# A nanobody against the thiamine biosynthesis protein ThiS

The surface covered by this nanobody consisted of a short helical turn and neighbouring loops on ThiS, a protein from the PVC group. All structures and binding outcomes here were computed, not measured.

Target sequence: MKIQLNGEEREIENDLTIDSLLKQFHLQVKGVAIELNHQVILPHEWQFVSIREGDAIEIVQFVGGGI

Starting nanobody, 118 residues: QVQLQESGGGLVQPGGSLRLSCIASGRTSSILAAGWFRQVPGKERTFVSGINYRNDQTYYVNSVKGRFTISRDRAKNTVYLQMNSLKPEDTAVYYCAASTPDSDELYWGQGTQVTVSS

Computed backbone of the complex, before any changes:
């Protein structure tokens, strides 16, 4: 299935969650925010949010907080 | 700490229905999201459906959308999975899971067997 990941089209397998997407692509999970279709998805929710065809996912790295 | 206990599994014919329940106990006010996973022997546990406690938004894998409905009862600390139009490929052990802000790991129930067969 096809999604938009940070504005770029990507082909992914079906039935991934946010959590499994991050793991499959070896993406950094610390210090990042996830938006799904312009809605913030909190880290504790990532394992319960399934990805659908045409979803727009934004991964934003935090810069700040002295960490 | 949260403890989860599933119930409602069983044997059902194709096209039949079952309703799974997951009762939470312990520090249940800390739960942020909950849902259902399933596992067939020899395979990894896979996501089925979830509910976000912040906004009651629900999520489903494509294979169950339109057939399964997740819901919850806040007063009973219970999450339900209504499973309609069951198919043999729905046969699995179904696990309830929940997340809290104090752990990176999910809390899990012990599982309930669902068998769809003639």
């Amino acid at each position: 299935m096809k999604i938009q990941l940070n504005g770029e089209e990507r082909e992914i397998e079906n039935d991934l969650t946010i959590d499994s997407l991050l793991k499959q692509f070896h993406l950094q999970v610390k210090g990042v925010a996830i938006e799904l279709n312009h809605q913030v998805i909190l880290p504790h929710e990532w394992q319960f949010v399934s990805i659908r065809e045409g979803d727009a996912i934004e991964i934003v790295q935090f810069v700040g907080g002295g960490i | 700490q949260v403890q989860l206990q599933e119930s409602g599994g069983g044997l059902v014919q194709p096209g039949g229905s079952l309703r799974l329940s997951c009762i939470a106990s312990g520090r249940t006010s800390s739960i942020l999201a909950a849902g259902w996973f399933r596992q067939v022997p020899g395979k990894e546990r896979t996501f089925v459906s979830g509910i976000n406690y912040r906004n009651d938004q629900t999520y489903y894998v494509n294979s169950v959308k339109g057939r399964f409905t997740i819901s919850r009862d806040r007063a009973k600390n219970t999450v339900y999975l209504q499973m309609n139009s069951l198919k043999p490929e729905d046969t699995a052990v179904y696990y309830c899971a929940a997340s809290t802000p104090d752990s990176d790991e999910l809390y899990w129930g012990q599982g309930t067997q669902v068998t769809v067969s003639s």

Numbering runs sequentially along each chain, not by an antibody scheme. Every change was made in the nanobody and compared with the parent sequence, the best design up to that point.

## Trial 1: p.Ser99Pro

Proline replaced Ser99 in CDR3, which lay against target His44 and hydrogen-bonded to its backbone. The variant was a far poorer predicted binder, with no reliable placement on ThiS. Proline cannot donate a hydrogen bond and may also have distorted the loop.

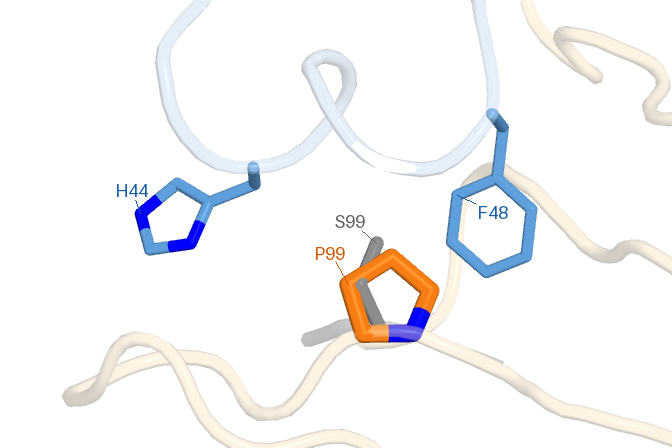
p.Ser99Pro laid onto the parent's pose near His44 and Phe48, with the old side chain gray, the new one orange and target residues blue. Throughout, dashed lines are the polar contacts of just the one model drawn; the discussion ignores those that don't recur across predictions.

## Trial 2: p.Arg54Met

Arg54 in CDR2, changed here to methionine, formed a salt bridge with target Glu45, hydrogen-bonded to the Val40 backbone and rested on Leu42. A far poorer predicted binder resulted, its position uncertain. Methionine is long but cannot reproduce those polar interactions.

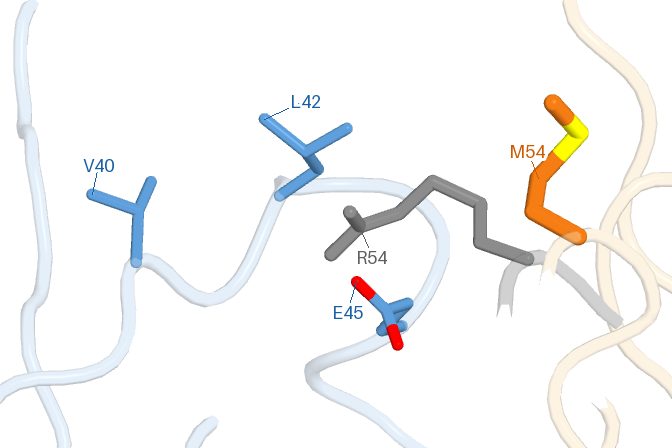
p.Arg54Met with target Val40, Leu42 and Glu45.

## Trial 3: p.Ser99Tyr

Tyrosine took the place of Ser99, the hydrogen-bond partner of target His44. This made a far poorer predicted binder, with no dependable binding mode. The ring was probably too bulky.

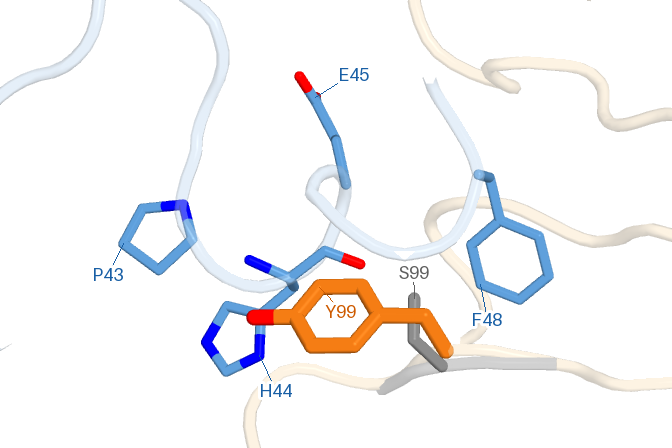
p.Ser99Tyr laid onto the parent's pose near target Pro43, His44, Glu45 and Phe48.

## Trial 4: p.Asn55Arg

Asn55 in CDR2, which only grazed target Gln39, became arginine. The variant was neither a better nor a poorer predicted binder. Arg55 hydrogen-bonded to the target's Val40 backbone, but nanobody Asn52 stopped packing against target Glu45, perhaps offsetting the gain.

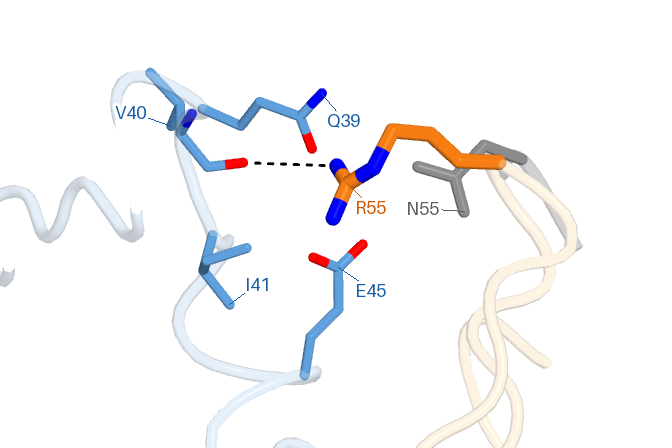
p.Asn55Arg with target Gln39, Val40, Ile41 and Glu45.

## Trial 5: p.Arg54Lys

Lysine replaced Arg54, which touched target Val40, Leu42 and Glu45. It gave a far poorer predicted binder that could not be placed reliably. Positive charge alone seemed insufficient, as lysine lacks arginine's reach and its flat, multi-donor guanidinium group.

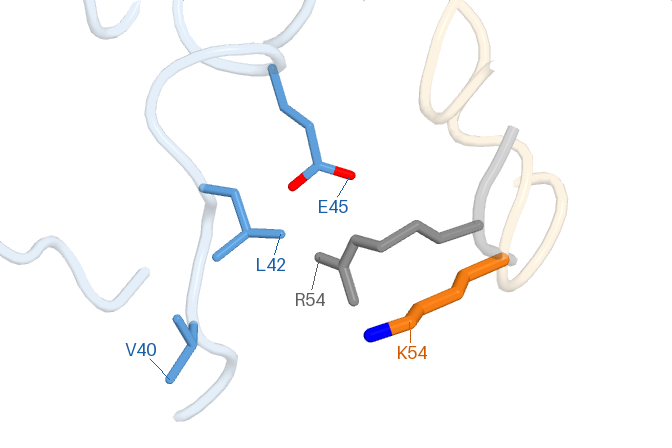
p.Arg54Lys with target Val40, Leu42 and Glu45.

## Trial 6: p.Asp56Gly

Asp56 in CDR2, which had no persistent contact with ThiS, became glycine. The result was a better predicted binder and became the parent sequence. Gly56 made no lasting contact either, so contacts did not explain the gain. Glycine may have eased the loop's turn.

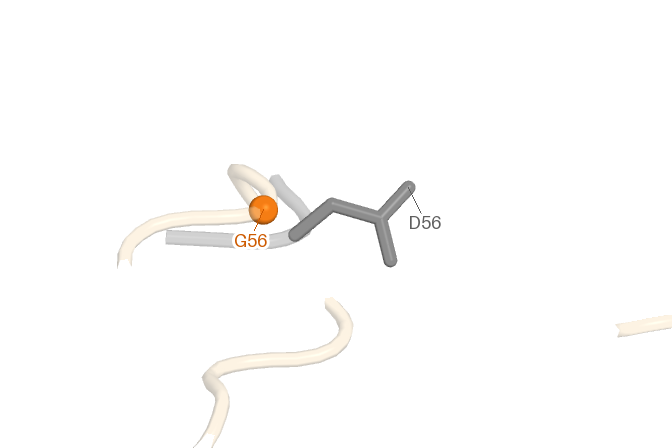
p.Asp56Gly, with no target residue near enough to draw.

## Trial 7: p.Gln57Leu

Leucine replaced Gln57 in CDR2, which hydrogen-bonded to target Gln39. This yielded a comparable predicted binder. Leu57 had no regular target partner, suggesting that the bond contributed little.

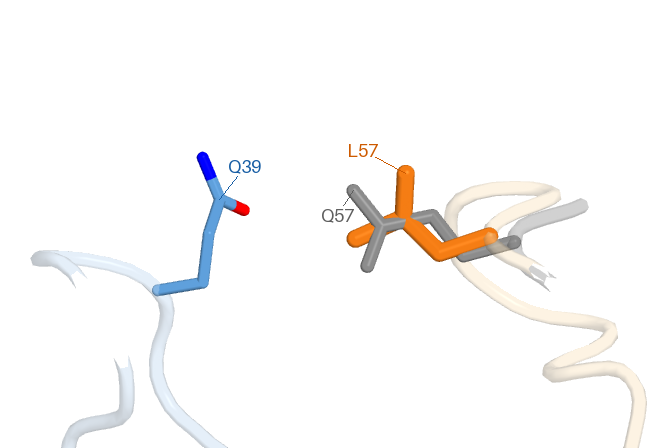
p.Gln57Leu with target Gln39.

## Trial 8: p.Ala97Thr

Ala97 in CDR3 sat against target Phe48 and was changed to threonine. The nanobody became a far poorer predicted binder, without a well-defined orientation. A branched, polar side chain probably fitted badly beside the ring.

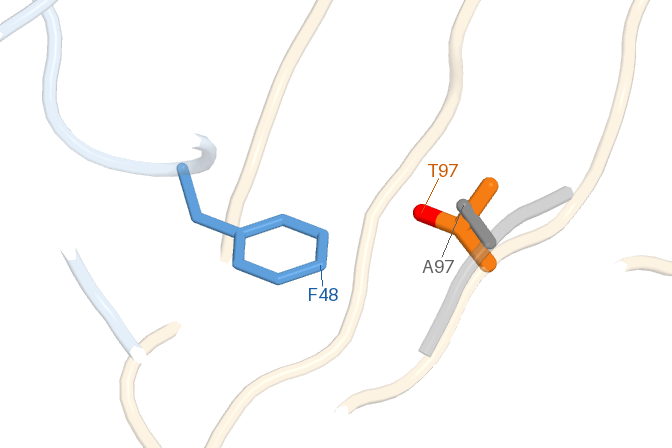
p.Ala97Thr with target Phe48.

## Trial 9: p.Ala34Ser

Serine replaced Ala34 in CDR1, which only brushed target Phe48. As a predicted binder, the variant was about level with the parent. Ser34 stayed just as marginal, so its hydroxyl apparently left the interface undisturbed.

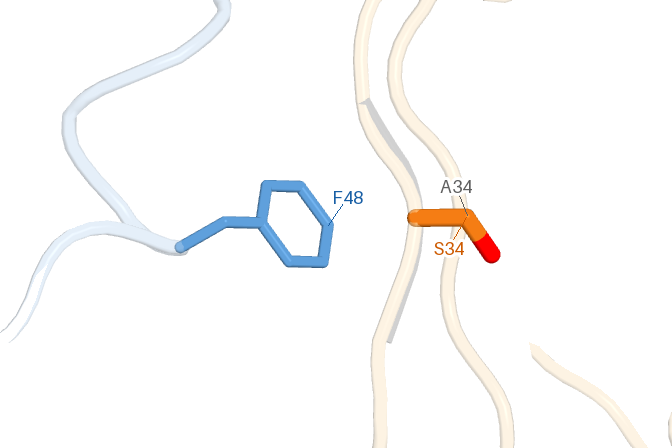
p.Ala34Ser with target Phe48.

## Trial 10: p.Gln57Glu

Gln57, hydrogen-bonded to target Gln39, became glutamate. The outcome was again a similar predicted binder. Glu57 kept no stable contact, and nanobody Lys65 no longer lay near the like-charged target Arg52. As with leucine, the bond to Gln39 looked dispensable.

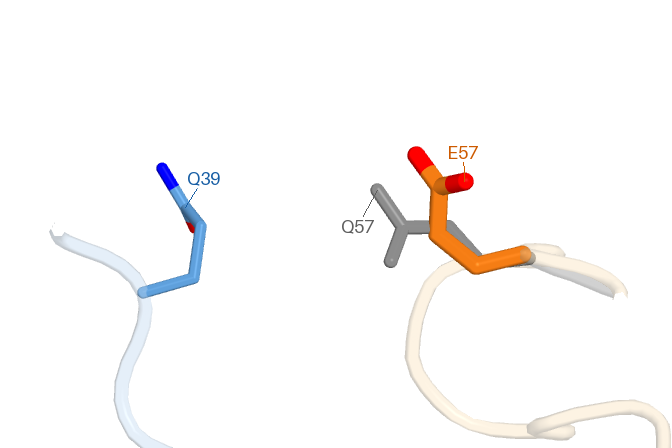
p.Gln57Glu with target Gln39.

## Trial 11: p.Asn55Ile

Isoleucine replaced Asn55, which lightly touched target Gln39. This produced a better predicted binder, carried forward with Gly56 as the parent sequence. Ile55 nestled against Gln39, and nonpolar packing plausibly offered more here than arginine's hydrogen bond had.

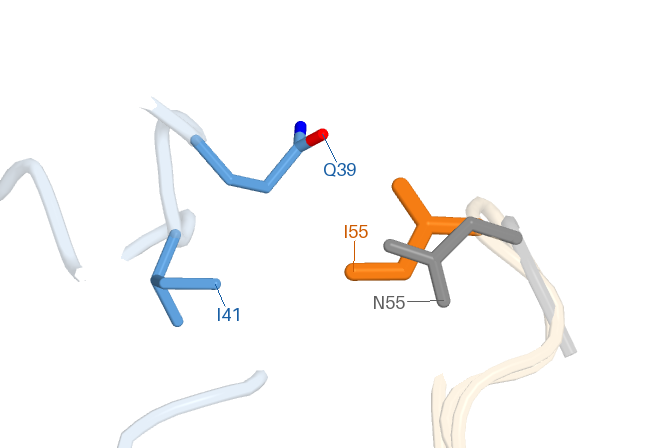
p.Asn55Ile with target Gln39 and Ile41.

## Trial 12: p.Arg54Asn

Asparagine was substituted for Arg54, which spanned target Val40, Leu42 and Glu45. The variant was a far poorer predicted binder, with an unresolved binding position. Short and neutral, asparagine presumably could not cover that span or pair with the charge.

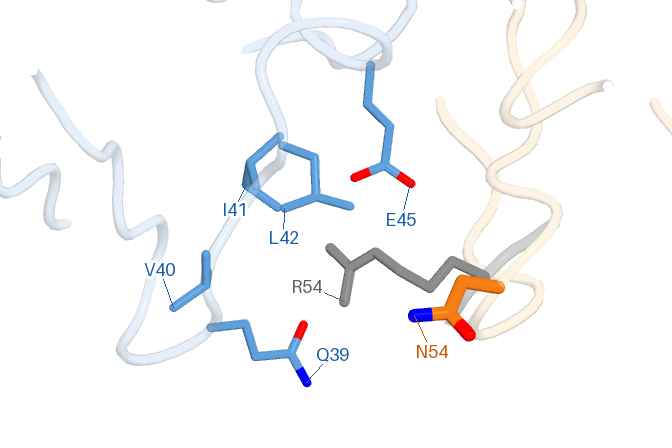
p.Arg54Asn with target Gln39, Val40, Ile41, Leu42 and Glu45.

## Trial 13: p.Ser99Thr

Ser99, lying against target His44 and bonded to its backbone, became threonine. A poorer predicted binder emerged. Thr99 kept these contacts and also reached target Phe48, while nanobody Asn52 lost its packing against target Glu45. Even an extra methyl group may have shifted the fit.

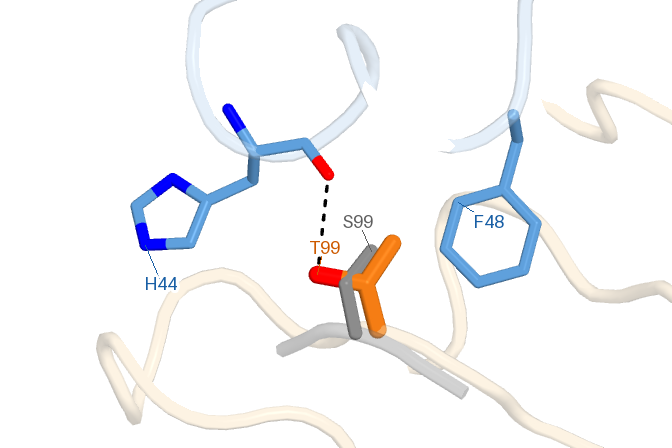
p.Ser99Thr with target His44 and Phe48.

## Trial 14: p.Gly35Ser

Serine replaced Gly35 in CDR1, which was only just in contact with target Phe48. It made the nanobody a far poorer predicted binder, with no trustworthy pose. The absence of a side chain may have been what left room for the ring.

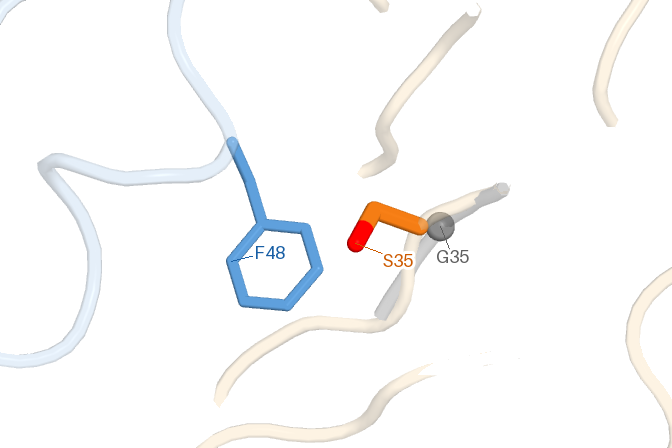
p.Gly35Ser laid onto the parent's pose near target Phe48.

## Trial 15: p.Ala97Ile

Ala97, resting against target Phe48, became isoleucine. This was a far poorer predicted binder, and its placement was uncertain. Since polar threonine and nonpolar isoleucine fared alike, size or branching was the likelier problem.

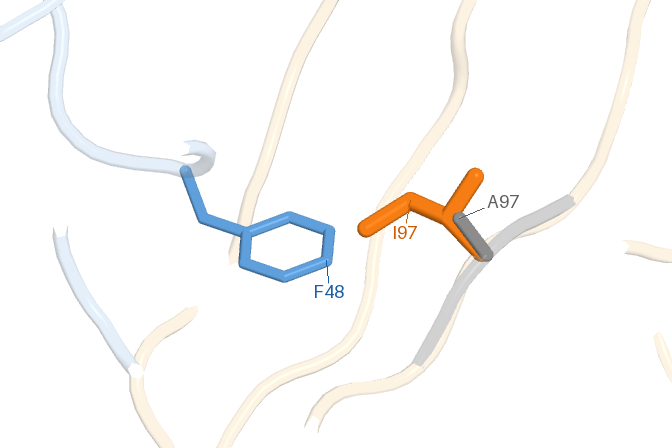
p.Ala97Ile laid onto the parent's pose near target Phe48.

## Trial 16: p.Ser99Met

Methionine replaced Ser99 at its contact with target His44. The change gave a far poorer predicted binder with no settled orientation. Methionine lacks the hydroxyl and, despite its flexibility, probably needed too much room.

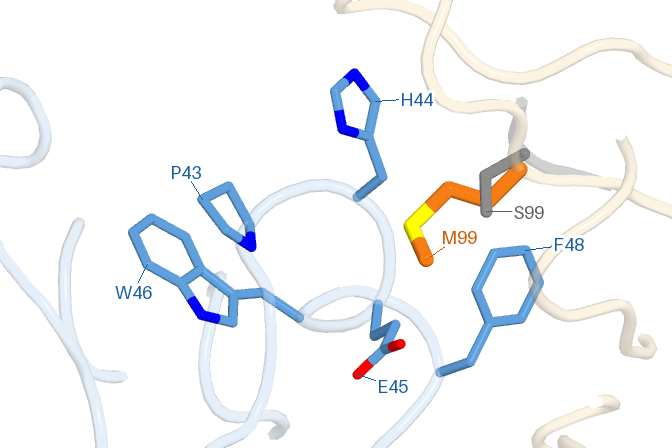
p.Ser99Met laid onto the parent's pose near target Pro43, His44, Glu45, Trp46 and Phe48.

## Trial 17: p.Ala33Ile

Ala33 in CDR1, which leaned on target Phe48, became isoleucine. The variant proved a poorer predicted binder. Ile33 touched target Glu45 as well as Phe48, but nanobody Asn52 no longer packed against Glu45, suggesting that the added bulk crowded its neighbours.

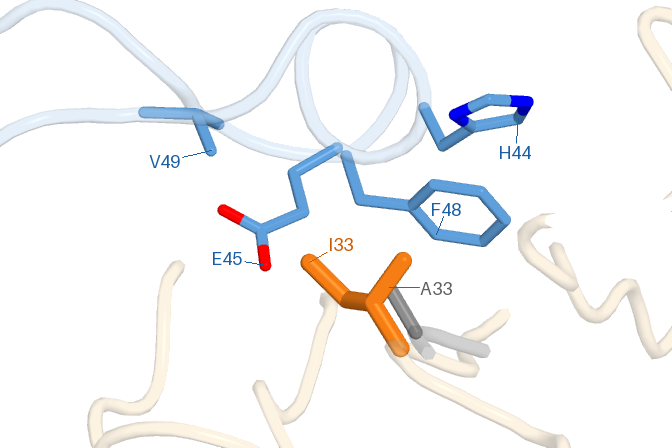
p.Ala33Ile with target His44, Glu45, Phe48 and Val49.

## Trial 18: p.Gly35Ala

Alanine replaced Gly35, which skimmed target Phe48. The result was a far poorer predicted binder, again not reliably positioned. Together with serine, this suggested that even a methyl group was too much here.

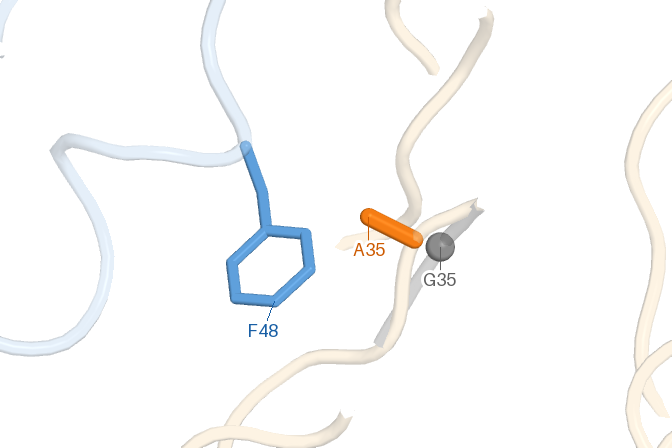
p.Gly35Ala laid onto the parent's pose near target Phe48.

## Trial 19: p.Asn52Val

Asn52 in CDR2, which lay against target Glu45 and hydrogen-bonded to it, became valine. The variant was a better predicted binder and became the parent sequence. Val52 kept the packing without the hydrogen bond. With Arg54 already pairing with Glu45, a compact nonpolar neighbour may have suited the glutamate's carbon chain.

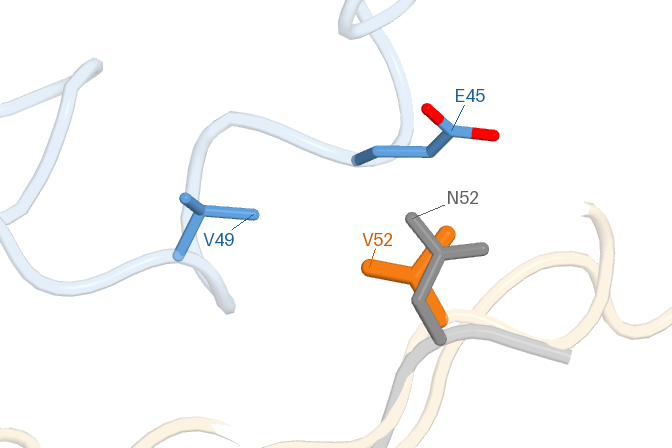
p.Asn52Val with target Glu45 and Val49.

## The resulting design

The best design overall carried p.Asn52Val + p.Asn55Ile + p.Asp56Gly, all in CDR2. It was a far better predicted binder than the starting nanobody, with a confidently modelled interface.

Final sequence: QVQLQESGGGLVQPGGSLRLSCIASGRTSSILAAGWFRQVPGKERTFVSGIVYRIGQTYYVNSVKGRFTISRDRAKNTVYLQMNSLKPEDTAVYYCAASTPDSDELYWGQGTQVTVSS

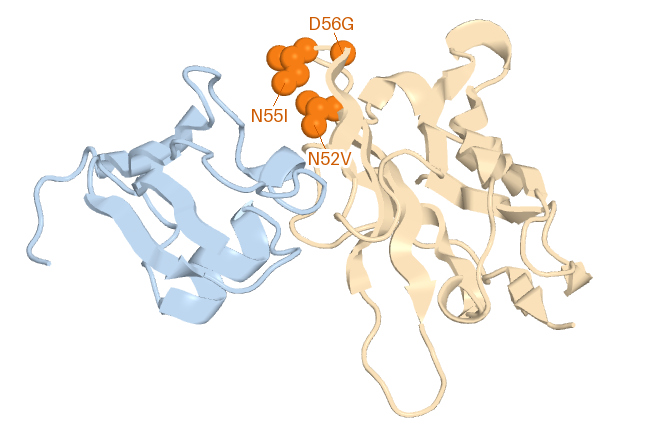
The whole final complex, with ThiS pale blue, the nanobody pale orange and the side chains that differ from the start as orange spheres.

## What ThiS wants from a binder

The predictions favored room for target Phe48, with small nanobody residues around it: Ala33, Gly35 and Ala97. Nanobody Phe37, Phe47 and Leu106 also lined this ring, although they were never varied. At target His44, the preference was for Ser99, small and able to hydrogen-bond to the backbone. Every replacement tried at 33, 35, 97 and 99 gave a poorer predicted binder, even when it added contacts.

Target Glu45, Val40 and Leu42 called for arginine at nanobody position 54, where lysine, methionine and asparagine were no substitute. Nearby, the predictions favored branched nonpolar side chains, Val52 against target Glu45 and Ile55 against target Gln39, plus glycine at 56. Positions 34 and 57 tolerated the changes tried. Framework contacts with target Asp15, Thr17 and Ser50 persisted but went untested.

The main things to avoid, on these predictions, were extra bulk near target Phe48 and His44 and the loss of nanobody Arg54.